Fitting a minibinder to a bacterial DUF2071 protein

This site poses a problem of mixed chemistry. Strands and helices lie side by side, bearing aromatic, aliphatic and charged groups, and a binder must cover the oily parts without stripping water from polar groups it cannot partner. The target is a bacterial DUF2071 domain-containing protein, possibly just one domain of it, and the binder has 93 residues. Every structure and outcome here is computed, so even a believable effect on binding remains unmeasured.

Target sequence: MQVAYFNGYARWTYLTTPFFMAMPGFHVTEIEPWKEGSEIWRGLRVRFPPSIASHSAEQEFYFGPDHLLRRHDYRLEIGGGTPIAQYVHDIVEADGFRFPSKRRAFPRGPGSKAIRDLLLISIDLSDFHVEKFAG

Starting binder: RALSLERIEDGGFLTIWAKMSQEILIPLPGEPPELIKAEAVIAVILERPGDDDDDDDDRRRRLYRRLRRRLARGAEELDDEDAEVEIFVIRLR

Predicted structure:
Amino acid sequence: MQVAYFNGYARWTYLTTPFFMAMPGFHVTEIEPWKEGSEIWRGLRVRFPPSIASHSAEQEFYFGPDHLLRRHDYRLEIGGGTPIAQYVHDIVEADGFRFPSKRRAFPRGPGSKAIRDLLLISIDLSDFHVEKFAG
Amino acid sequence: RALSLERIEDGGFLTIWAKMSQEILIPLPGEPPELIKAEAVIAVILERPGDDDDDDDDRRRRLYRRLRRRLARGAEELDDEDAEVEIFVIRLR
């Protein structure tokens, strides 16, 4: 398979969630919460503007009681729209911001439950840096 | 939630970058799945446009060149010879 197949036109969201949702052209709606074990996660449905490349035009994001991202649902546009549940782990802090450093994605089965036997995508991020430049 | 984006001054930049390691499992019907690995330095530049003039364009060009060099050095530190630098520029308008 070609490396171009993995060009992550959605990779920028991994560094900017949830902050990108406030950008012009994004439309955010609260949806039904998701119960995961002993937690109830608040859900947001986000419609991406058509001018921005991403996995799919509508994606869902679930946040824990601490307001940190827990799960990101989307459809793989290249794979014919395969529904994905991507879980985030291992929150790290850099320059006053918190980022998930691990992401693990599985296909979704009935009831939007992750098929945990089949890990499709594994992402590790490290050495986060945030820098401001004055205008 | 959007407060950090609002802290960017007119004509300012917020740069977020990290090293990324990715593995993708591709299911193949009737065959063992194919595993593909990639490493990269990923950067996002969040830009709040200010008043347009020639000074802003020159400053932007200089900052972009400096950032590219810094990220390229970070990519050389990765073990993967196929590692790449990916820069995304997003305007906040």
């Amino acid at each position: 398979m070609q490396v171009a197949y993995f060009n992550g036109y959605a990779r920028w969201t991994y560094l900017t969630t949830p902050f990108f949702m406030a950008m012009p052209g994004f439309h955010v709606t609260e949806i039904e919460p998701w119960k995961e074990g002993s937690e109830i996660w608040r859900g947001l449905r986000v419609r991406f503007p058509p001018s921005i490349a991403s996995h799919s035009a509508e994606q869902e994001f679930y946040f824990g009681p601490d307001h940190l991202l827990r799960r990101h649902d989307y459809r793989l546009e290249i794979g014919g729209g395969t529904p994905i549940a991507q879980y985030v782990h291992d929150i790290v802090e850099a320059d006053g911001f918190r980022f998930p450093s691990k992401r693990r994605a599985f296909p979704r089965g009935p009831g939007s439950k992750a098929i945990r036997d089949l890990l499709l995508i594994s992402i590790d991020l490290s050495d986060f840096h945030v820098e401001k430049f004055a205008g | 939630r959007a407060l950090s984006l609002e802290r960017i001054e007119d004509g300012g930049f917020l740069t977020i970058w990290a090293k990324m390691s990715q593995e993708i499992l591709i299911p193949l019907p009737g065959e063992p799945p194919e595993l593909i690995k990639a490493e990269a330095v990923i950067a996002v530049i969040l830009e709040r446009p200010g008043d347009d003039d020639d000074d802003d364009d020159d400053r932007r060009r200089r900052l972009y060149r400096r950032l590219r060099r810094r990220l390229a050095r970070g990519a050389e530190e990765l073990d993967d010879e196929d590692a790449e630098v990916e820069i995304f520029v997003i305007r906040l308008r």

All mutations are in the binder. Each trial is compared with the parent, the best design so far, which changes only when a variant comes out ahead.

1. Q: What follows from serine 4 to methionine, glycine 11 to alanine and serine 21 to threonine? A: The variant comes out behind in the prediction. In the parent, loop residue Ser4 rests on the target's Phe19 and Phe97. In the first strand, Gly11 grazes the target's tail and Ser21 makes a backbone hydrogen bond with target Asp124. The variant cannot be placed reliably, so the cause stays open.

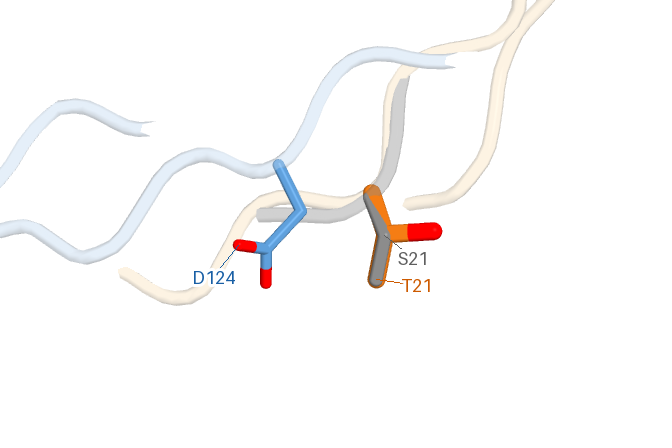
Serine 21 to threonine near target Asp124, with the old side chain gray, the new one orange and target residues blue. Dashes in these pictures mark polar contacts in a single prediction; the discussion ignores those that don't recur across predictions.

2. Q: How do glutamate 9 to aspartate, phenylalanine 13 to tyrosine and leucine 63 to arginine fare? A: The prediction puts them about level with the parent. Tyr13 keeps both the backbone bond and the packing with target Phe133, as suits a similar ring. Arg63, in the helix, gives up leucine's contact with that residue, and Asp9 newly brushes target Ala134.

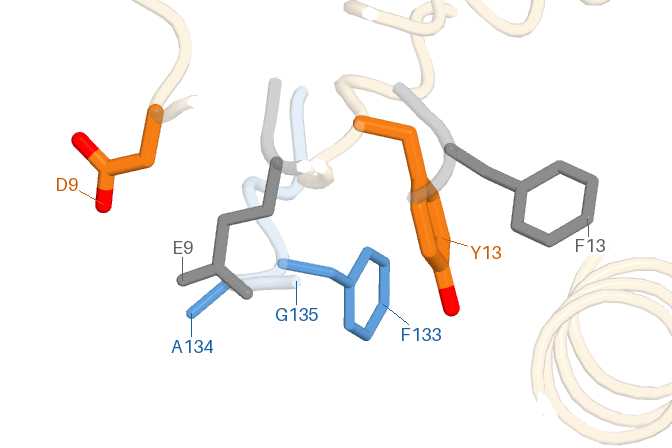
Phenylalanine 13 to tyrosine and glutamate 9 to aspartate, with target Phe133, Ala134 and Gly135.

3. Q: What of alanine 18 to phenylalanine, lysine 19 to serine and glutamate 23 to leucine, all in the first strand? A: Together they come out far behind in the prediction. Ala18 had packed against target Phe128, while Lys19 and Glu23 bonded to the backbone of target Ser126 and Ser122. Serine cannot reproduce Lys19's salt bridge to target Asp127, a possible cost, though no trustworthy pose is available to check.

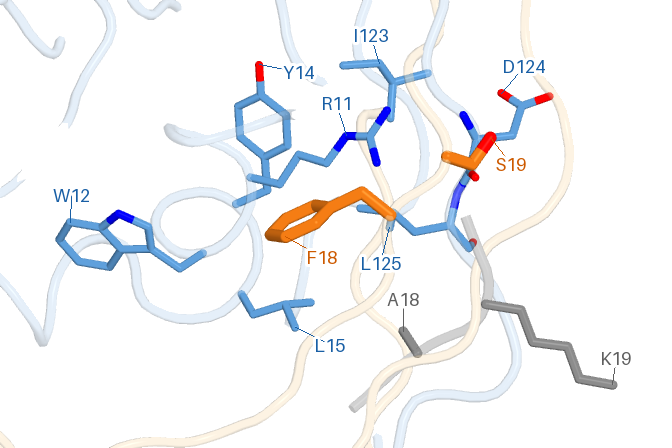
Alanine 18 to phenylalanine and lysine 19 to serine, overlaid on the parent's pose near target Arg11, Leu15 and Leu125.

4. Q: Where do alanine 2 to tryptophan, serine 21 to glutamate and isoleucine 90 to valine leave the design? A: Behind the parent in the prediction. Ala2 had no lasting contact, whereas Ile90, in the third strand, lay against the target's Trp12 and Met23. Valine might cover these less fully, and Glu21 would bring acid near target Asp124, but an uncertain pose leaves both ideas as guesses.

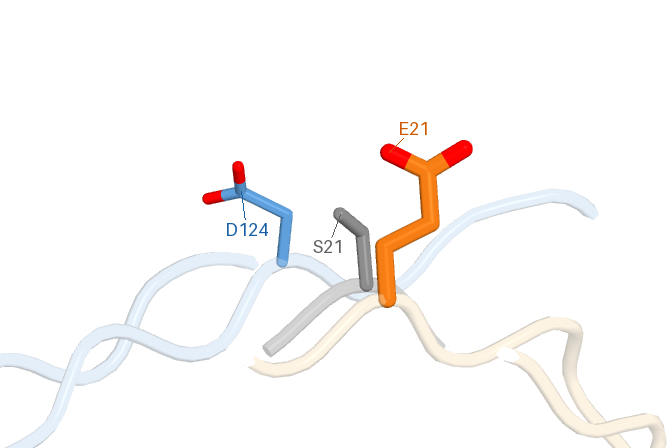
Serine 21 to glutamate beside target Asp124.

5. Q: What happens with phenylalanine 13 to leucine, glutamine 22 to lysine and alanine 40 to tyrosine? A: The predicted result is roughly a tie. Leu13 still packs on target Phe133, so a ring seems optional there. In the second strand, Tyr40 packs against and hydrogen-bonds to target Arg11, which alanine only skimmed. Lys22 keeps glutamine's contact with target Ile123 and adds Ile121, but sets a positive charge near that same arginine. Gain and repulsion may cancel.

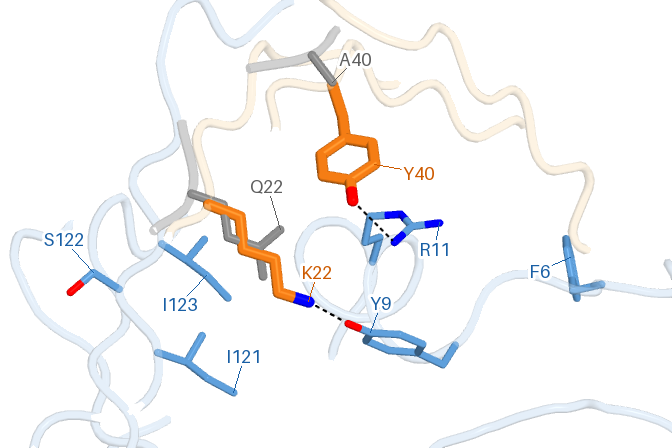
Glutamine 22 to lysine and alanine 40 to tyrosine, with target Arg11, Ile121 and Ile123.

6. Q: What is the effect of serine 4 to valine, leucine 25 to valine and glutamate 86 to tryptophan? A: This set falls behind in the prediction. Ser4 had touched the target's Phe19 and Phe97, and Leu25 both packed on and backbone-bonded to target Leu120. Glu86 formed a salt bridge with target Arg11, which neutral tryptophan cannot do. That loss may matter, but the model settles on no dependable arrangement.

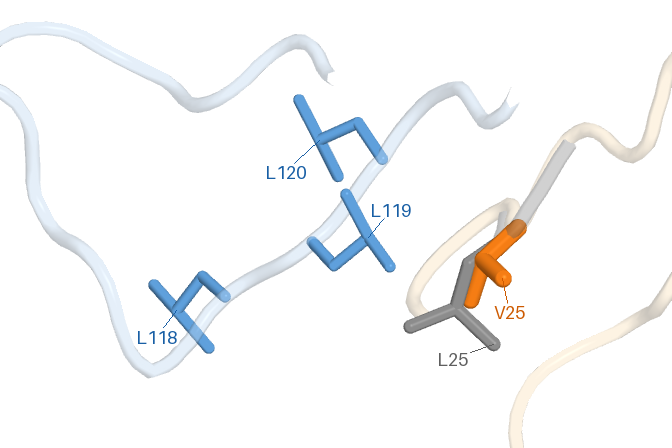
Leucine 25 to valine near target Leu118, Leu119 and Leu120.

7. Q: How does the binder respond to leucine 63 to isoleucine, glycine 74 to methionine and leucine 92 to valine? A: It comes out ahead in the prediction, and all three mutations enter the new parent. Ile63 preserves the packing on target Phe133, and Met74 just reaches target Asp127 and His129, where glycine made no steady contact. Val92 lets go of target Met23, and Met20 of target Tyr14. These contacts hardly explain the gain. Replacing flexible glycine may steady the helix, but no mutation is tested alone.

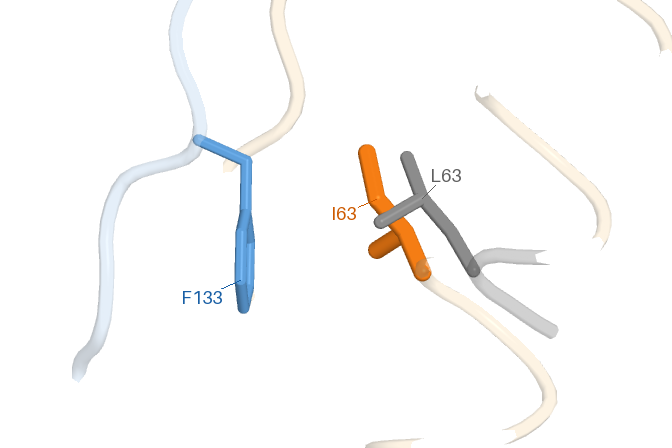
Leucine 63 to isoleucine beside target Phe133.

8. Q: What do alanine 18 to tyrosine, isoleucine 36 to leucine and phenylalanine 88 to tyrosine bring? A: Little change in the prediction. Tyr18 extends alanine's contact with target Phe128 to Leu15 and Leu125, and Tyr88 stays on target Trp12. However, Leu36 leaves target Val3, and the binder's Ile16, Ile42 and Val44 each shed some packing. A ring evidently fits at 18, perhaps by displacing its neighbours, so bulk alone is a poor explanation for trial 3.

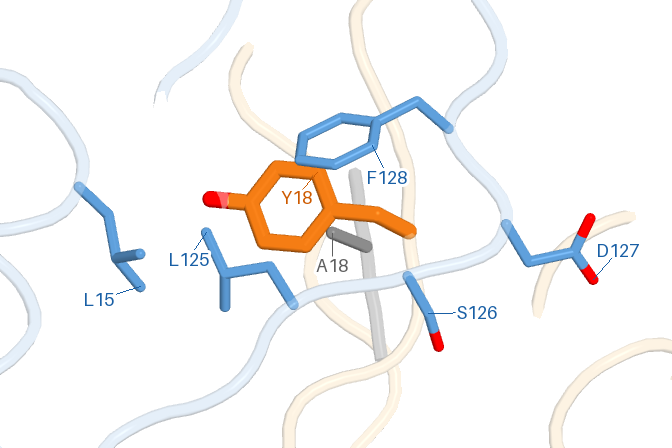
Alanine 18 to tyrosine, with target Leu15, Leu125 and Phe128.

9. Q: What comes of phenylalanine 13 to aspartate, leucine 14 to arginine and phenylalanine 88 to threonine? A: The prediction places the variant behind. Asp13 retains the backbone bond to target Phe133 but loses the packing. Arg14 keeps leucine's contact with target Lys132 but not Val130, and Thr88 still touches target Trp12. Since tyrosine and leucine are tolerated at 13, lost nonpolar coverage is a reasonable suspect.

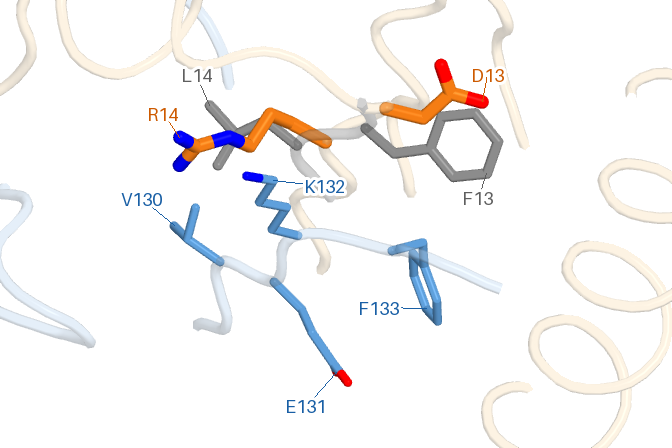
Phenylalanine 13 to aspartate and leucine 14 to arginine, along target Val130 to Phe133.

10. Q: How do lysine 19 to leucine, methionine 20 to leucine and glutamate 34 to proline compare with the parent? A: They land far behind it in the prediction. Leucine removes Lys19's charge pairing with target Asp127 and replaces the flexible Met20, which nestled among the target's Arg11, Ile123 and Leu125. Glu34 had no stable contact, but proline could disturb its strand. No reliable pose emerges. Lys19 is also lost in trial 3, which is suggestive without isolating it.

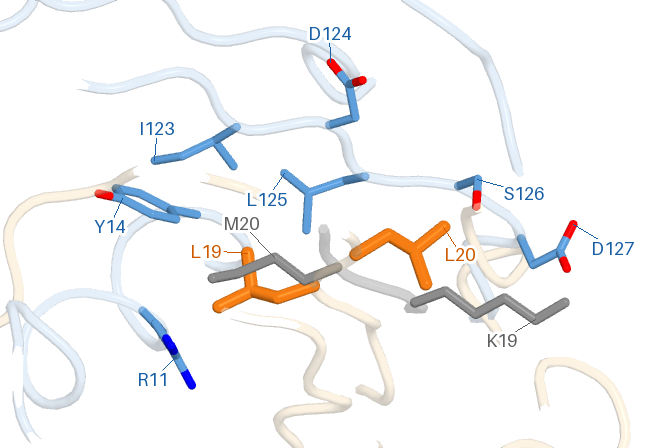
Lysine 19 to leucine and methionine 20 to leucine, overlaid on the parent's pose with target Arg11, Ile123, Leu125 and Asp127.

11. Q: And glutamate 9 to leucine, glutamate 23 to aspartate and leucine 25 to isoleucine? A: The parent stays ahead in the prediction. Position 9 moves its faint contact from the target's tail to Lys132. Asp23 and Ile25 keep their backbone bonds to target Ser122 and Leu120, and Ile25 adds packing on target Leu119. The contacts do not account for the setback, though aspartate is generally a poor strand former.

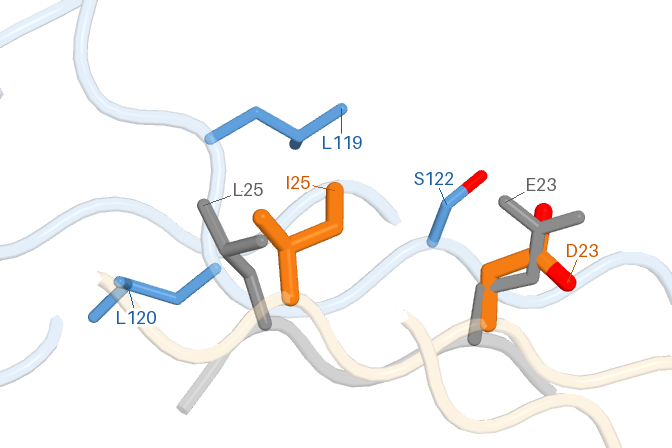
Leucine 25 to isoleucine and glutamate 23 to aspartate, with target Leu119, Leu120 and Ser122.

12. Q: What results from serine 21 to lysine, isoleucine 36 to leucine and leucine 67 to glutamate? A: In the prediction, this variant comes out behind. Lys21 keeps the backbone bond to target Asp124 without forming a salt bridge, and Leu36 stays on target Val3. Glu67 now grazes target Phe133, where leucine had no steady contact. So little changes at the interface that the cost may lie within the binder's helix.

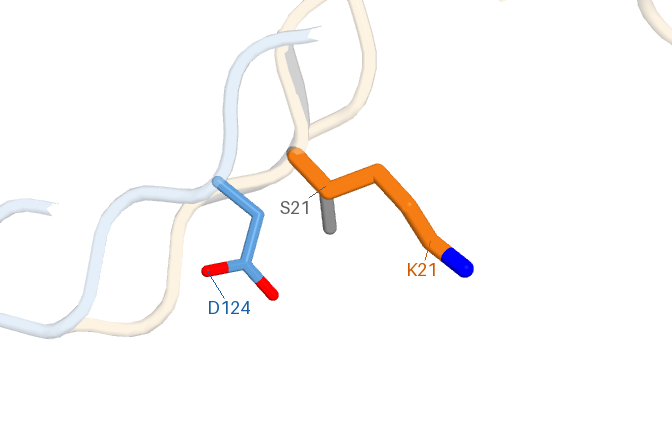
Serine 21 to lysine beside target Asp124.

13. Q: Where does the design stand after arginine 7 to tyrosine, glutamate 9 to arginine and leucine 25 to phenylalanine? A: About even with the parent in the prediction. Tyr7 packs on target Lys132, which arginine merely brushed, and hydrogen-bonds to the backbone of target Phe133. Arg9 drifts from the target's tail toward Ala22 and Pro24, while Phe25 holds target Leu120 and adds Leu119. Extra contacts need not raise predicted affinity.

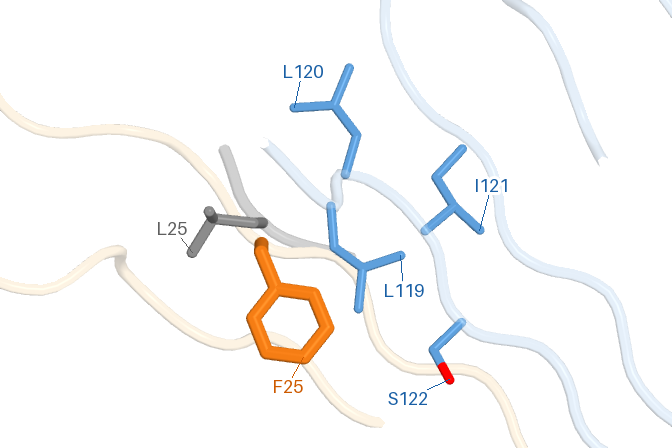
Leucine 25 to phenylalanine, along target Leu119 to Ser122.

14. Q: What follows alanine 18 to proline, valine 44 to isoleucine and glutamate 86 to aspartate? A: The prediction leaves this combination far behind. Pro18 still packs on target Phe128 and adds Leu125, and Asp86 keeps the salt bridge to target Arg11 but not the packing. Ile44 retains target Leu15 while losing Trp12 and Thr16, and the binder's Ile16 loses target Leu15 and Val130. Proline, with its constrained backbone and missing amide hydrogen, may distort the strand, although the other mutations could share the blame.

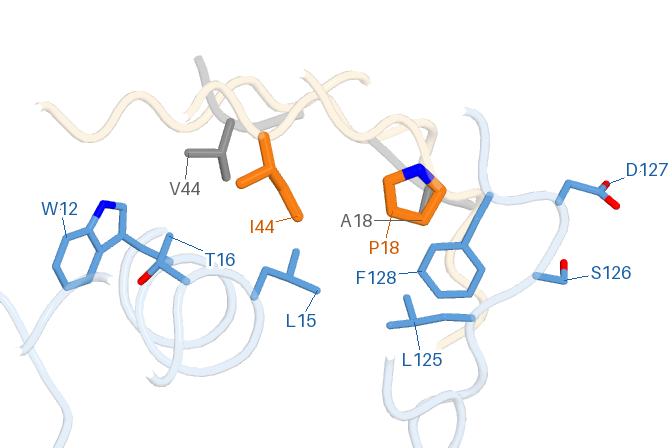
Alanine 18 to proline and valine 44 to isoleucine, with target Trp12, Leu15, Thr16, Leu125 and Phe128.

15. Q: How do leucine 3 to tyrosine, threonine 15 to aspartate and glutamate 23 to phenylalanine turn out? A: Far behind in the prediction. The parent's Leu3 sits on target Phe19 and Phe97, while Thr15 and Glu23 bond to the backbone of target Glu131 and Ser122. Aspartate at 15 could weaken the strand and repel target Glu131, but the variant's placement is too uncertain to tell.

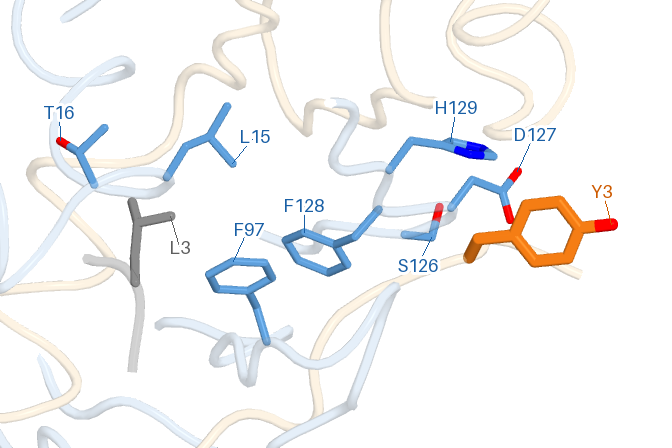
Leucine 3 to tyrosine, overlaid on the parent's pose with target Leu15, Thr16 and Phe97.

16. Q: What happens with arginine 7 to alanine, tryptophan 17 to isoleucine and glutamate 84 to arginine? A: The prediction puts the variant ahead, and it becomes the parent with all three mutations. Ala7 trades a glancing contact with target Lys132 for packing on target Phe97. The binder's Arg1 also reaches that ring, and Leu3 gains target Thr16. Ile17 keeps the backbone bond to target His129 but drops tryptophan's packing on His129 and Glu131, while Arg84 newly skims target Asn7. A better seated loop or isoleucine's liking for strands could be responsible.

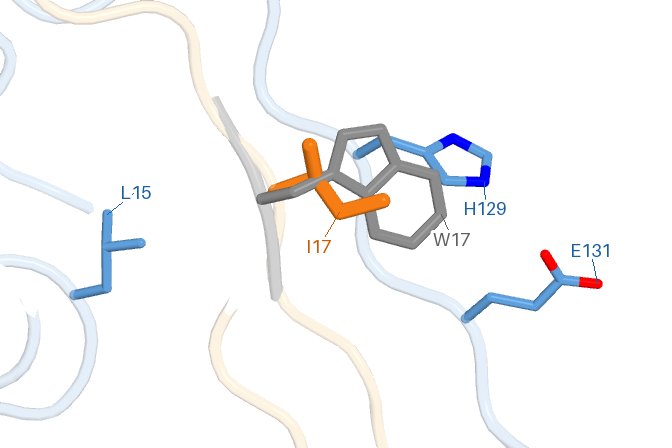
Tryptophan 17 to isoleucine, with target Leu15, His129 and Glu131.

17. Q: What do leucine 3 to glutamine, leucine 5 to glutamate and isoleucine 90 to phenylalanine do? A: They put the design behind in the prediction. Gln3 loses the target's Thr16, Phe19 and Phe97, Glu5 loses a light touch on Phe19, and the binder's Arg1 and Ala7 leave Phe97 too. Phe90 keeps isoleucine's contacts with target Trp12 and Met23. The likeliest reading is that a more polar loop peels away from this aromatic patch.

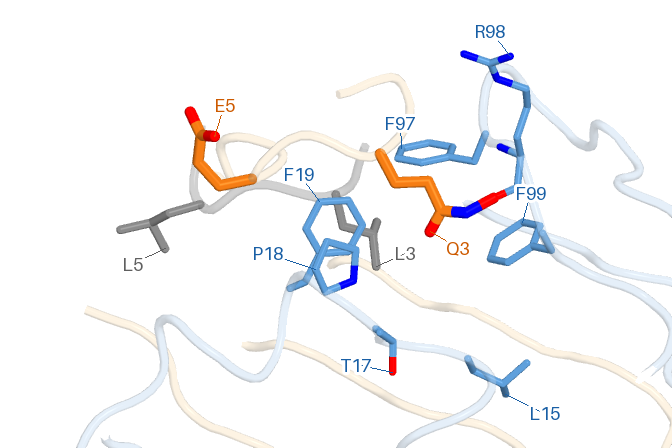
Leucine 3 to glutamine and leucine 5 to glutamate, near target Phe19 and Phe97.

The best design is that of trial 16, which also carries the mutations of trial 7. It comes out far ahead of the start in the prediction, with a confidently modelled interface.

Final binder: RALSLEAIEDGGFLTIIAKMSQEILIPLPGEPPELIKAEAVIAVILERPGDDDDDDDDRRRRIYRRLRRRLARMAEELDDEDARVEIFVIRVR

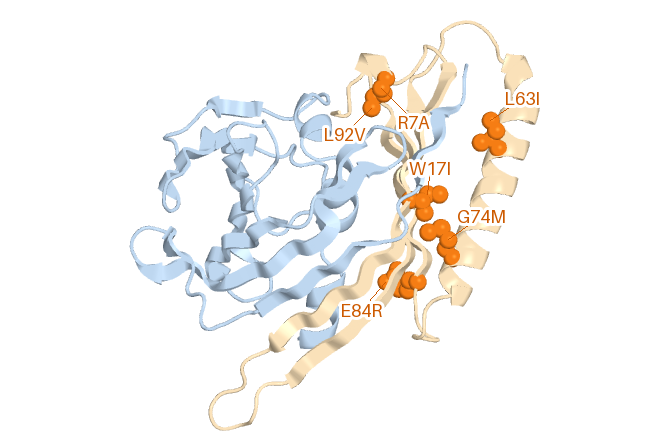
The final complex, with the target pale blue, the binder pale orange and side chains that differ from the start as orange spheres.

The predictions favor a binder whose residues 13 to 25 pair backbone to backbone with the target's stretch from Phe133 to Leu120. Along that strand they favor a sizeable nonpolar side chain at 13 against target Phe133, and nonpolar ones at 14, 16, 20, 24 and 25. Position 18 accepts alanine or tyrosine. Around the strand, the favored design has Leu3 and Ala7 on target Phe97, Ile42 and Val44 on target Leu15, Phe88 and Ile90 on target Trp12, and Ile63 on target Phe133. Its charge pairs include Lys19 with target Asp127 and Glu86 with target Arg11.

The predictions lean against proline or aspartate in the pairing strand, polar replacements for Leu3 and Leu5, and removal of those salt bridges. Changes at Ser21 and Glu23 also appear only in variants that fall behind. Because every trial combines mutations, each of these preferences is an inference.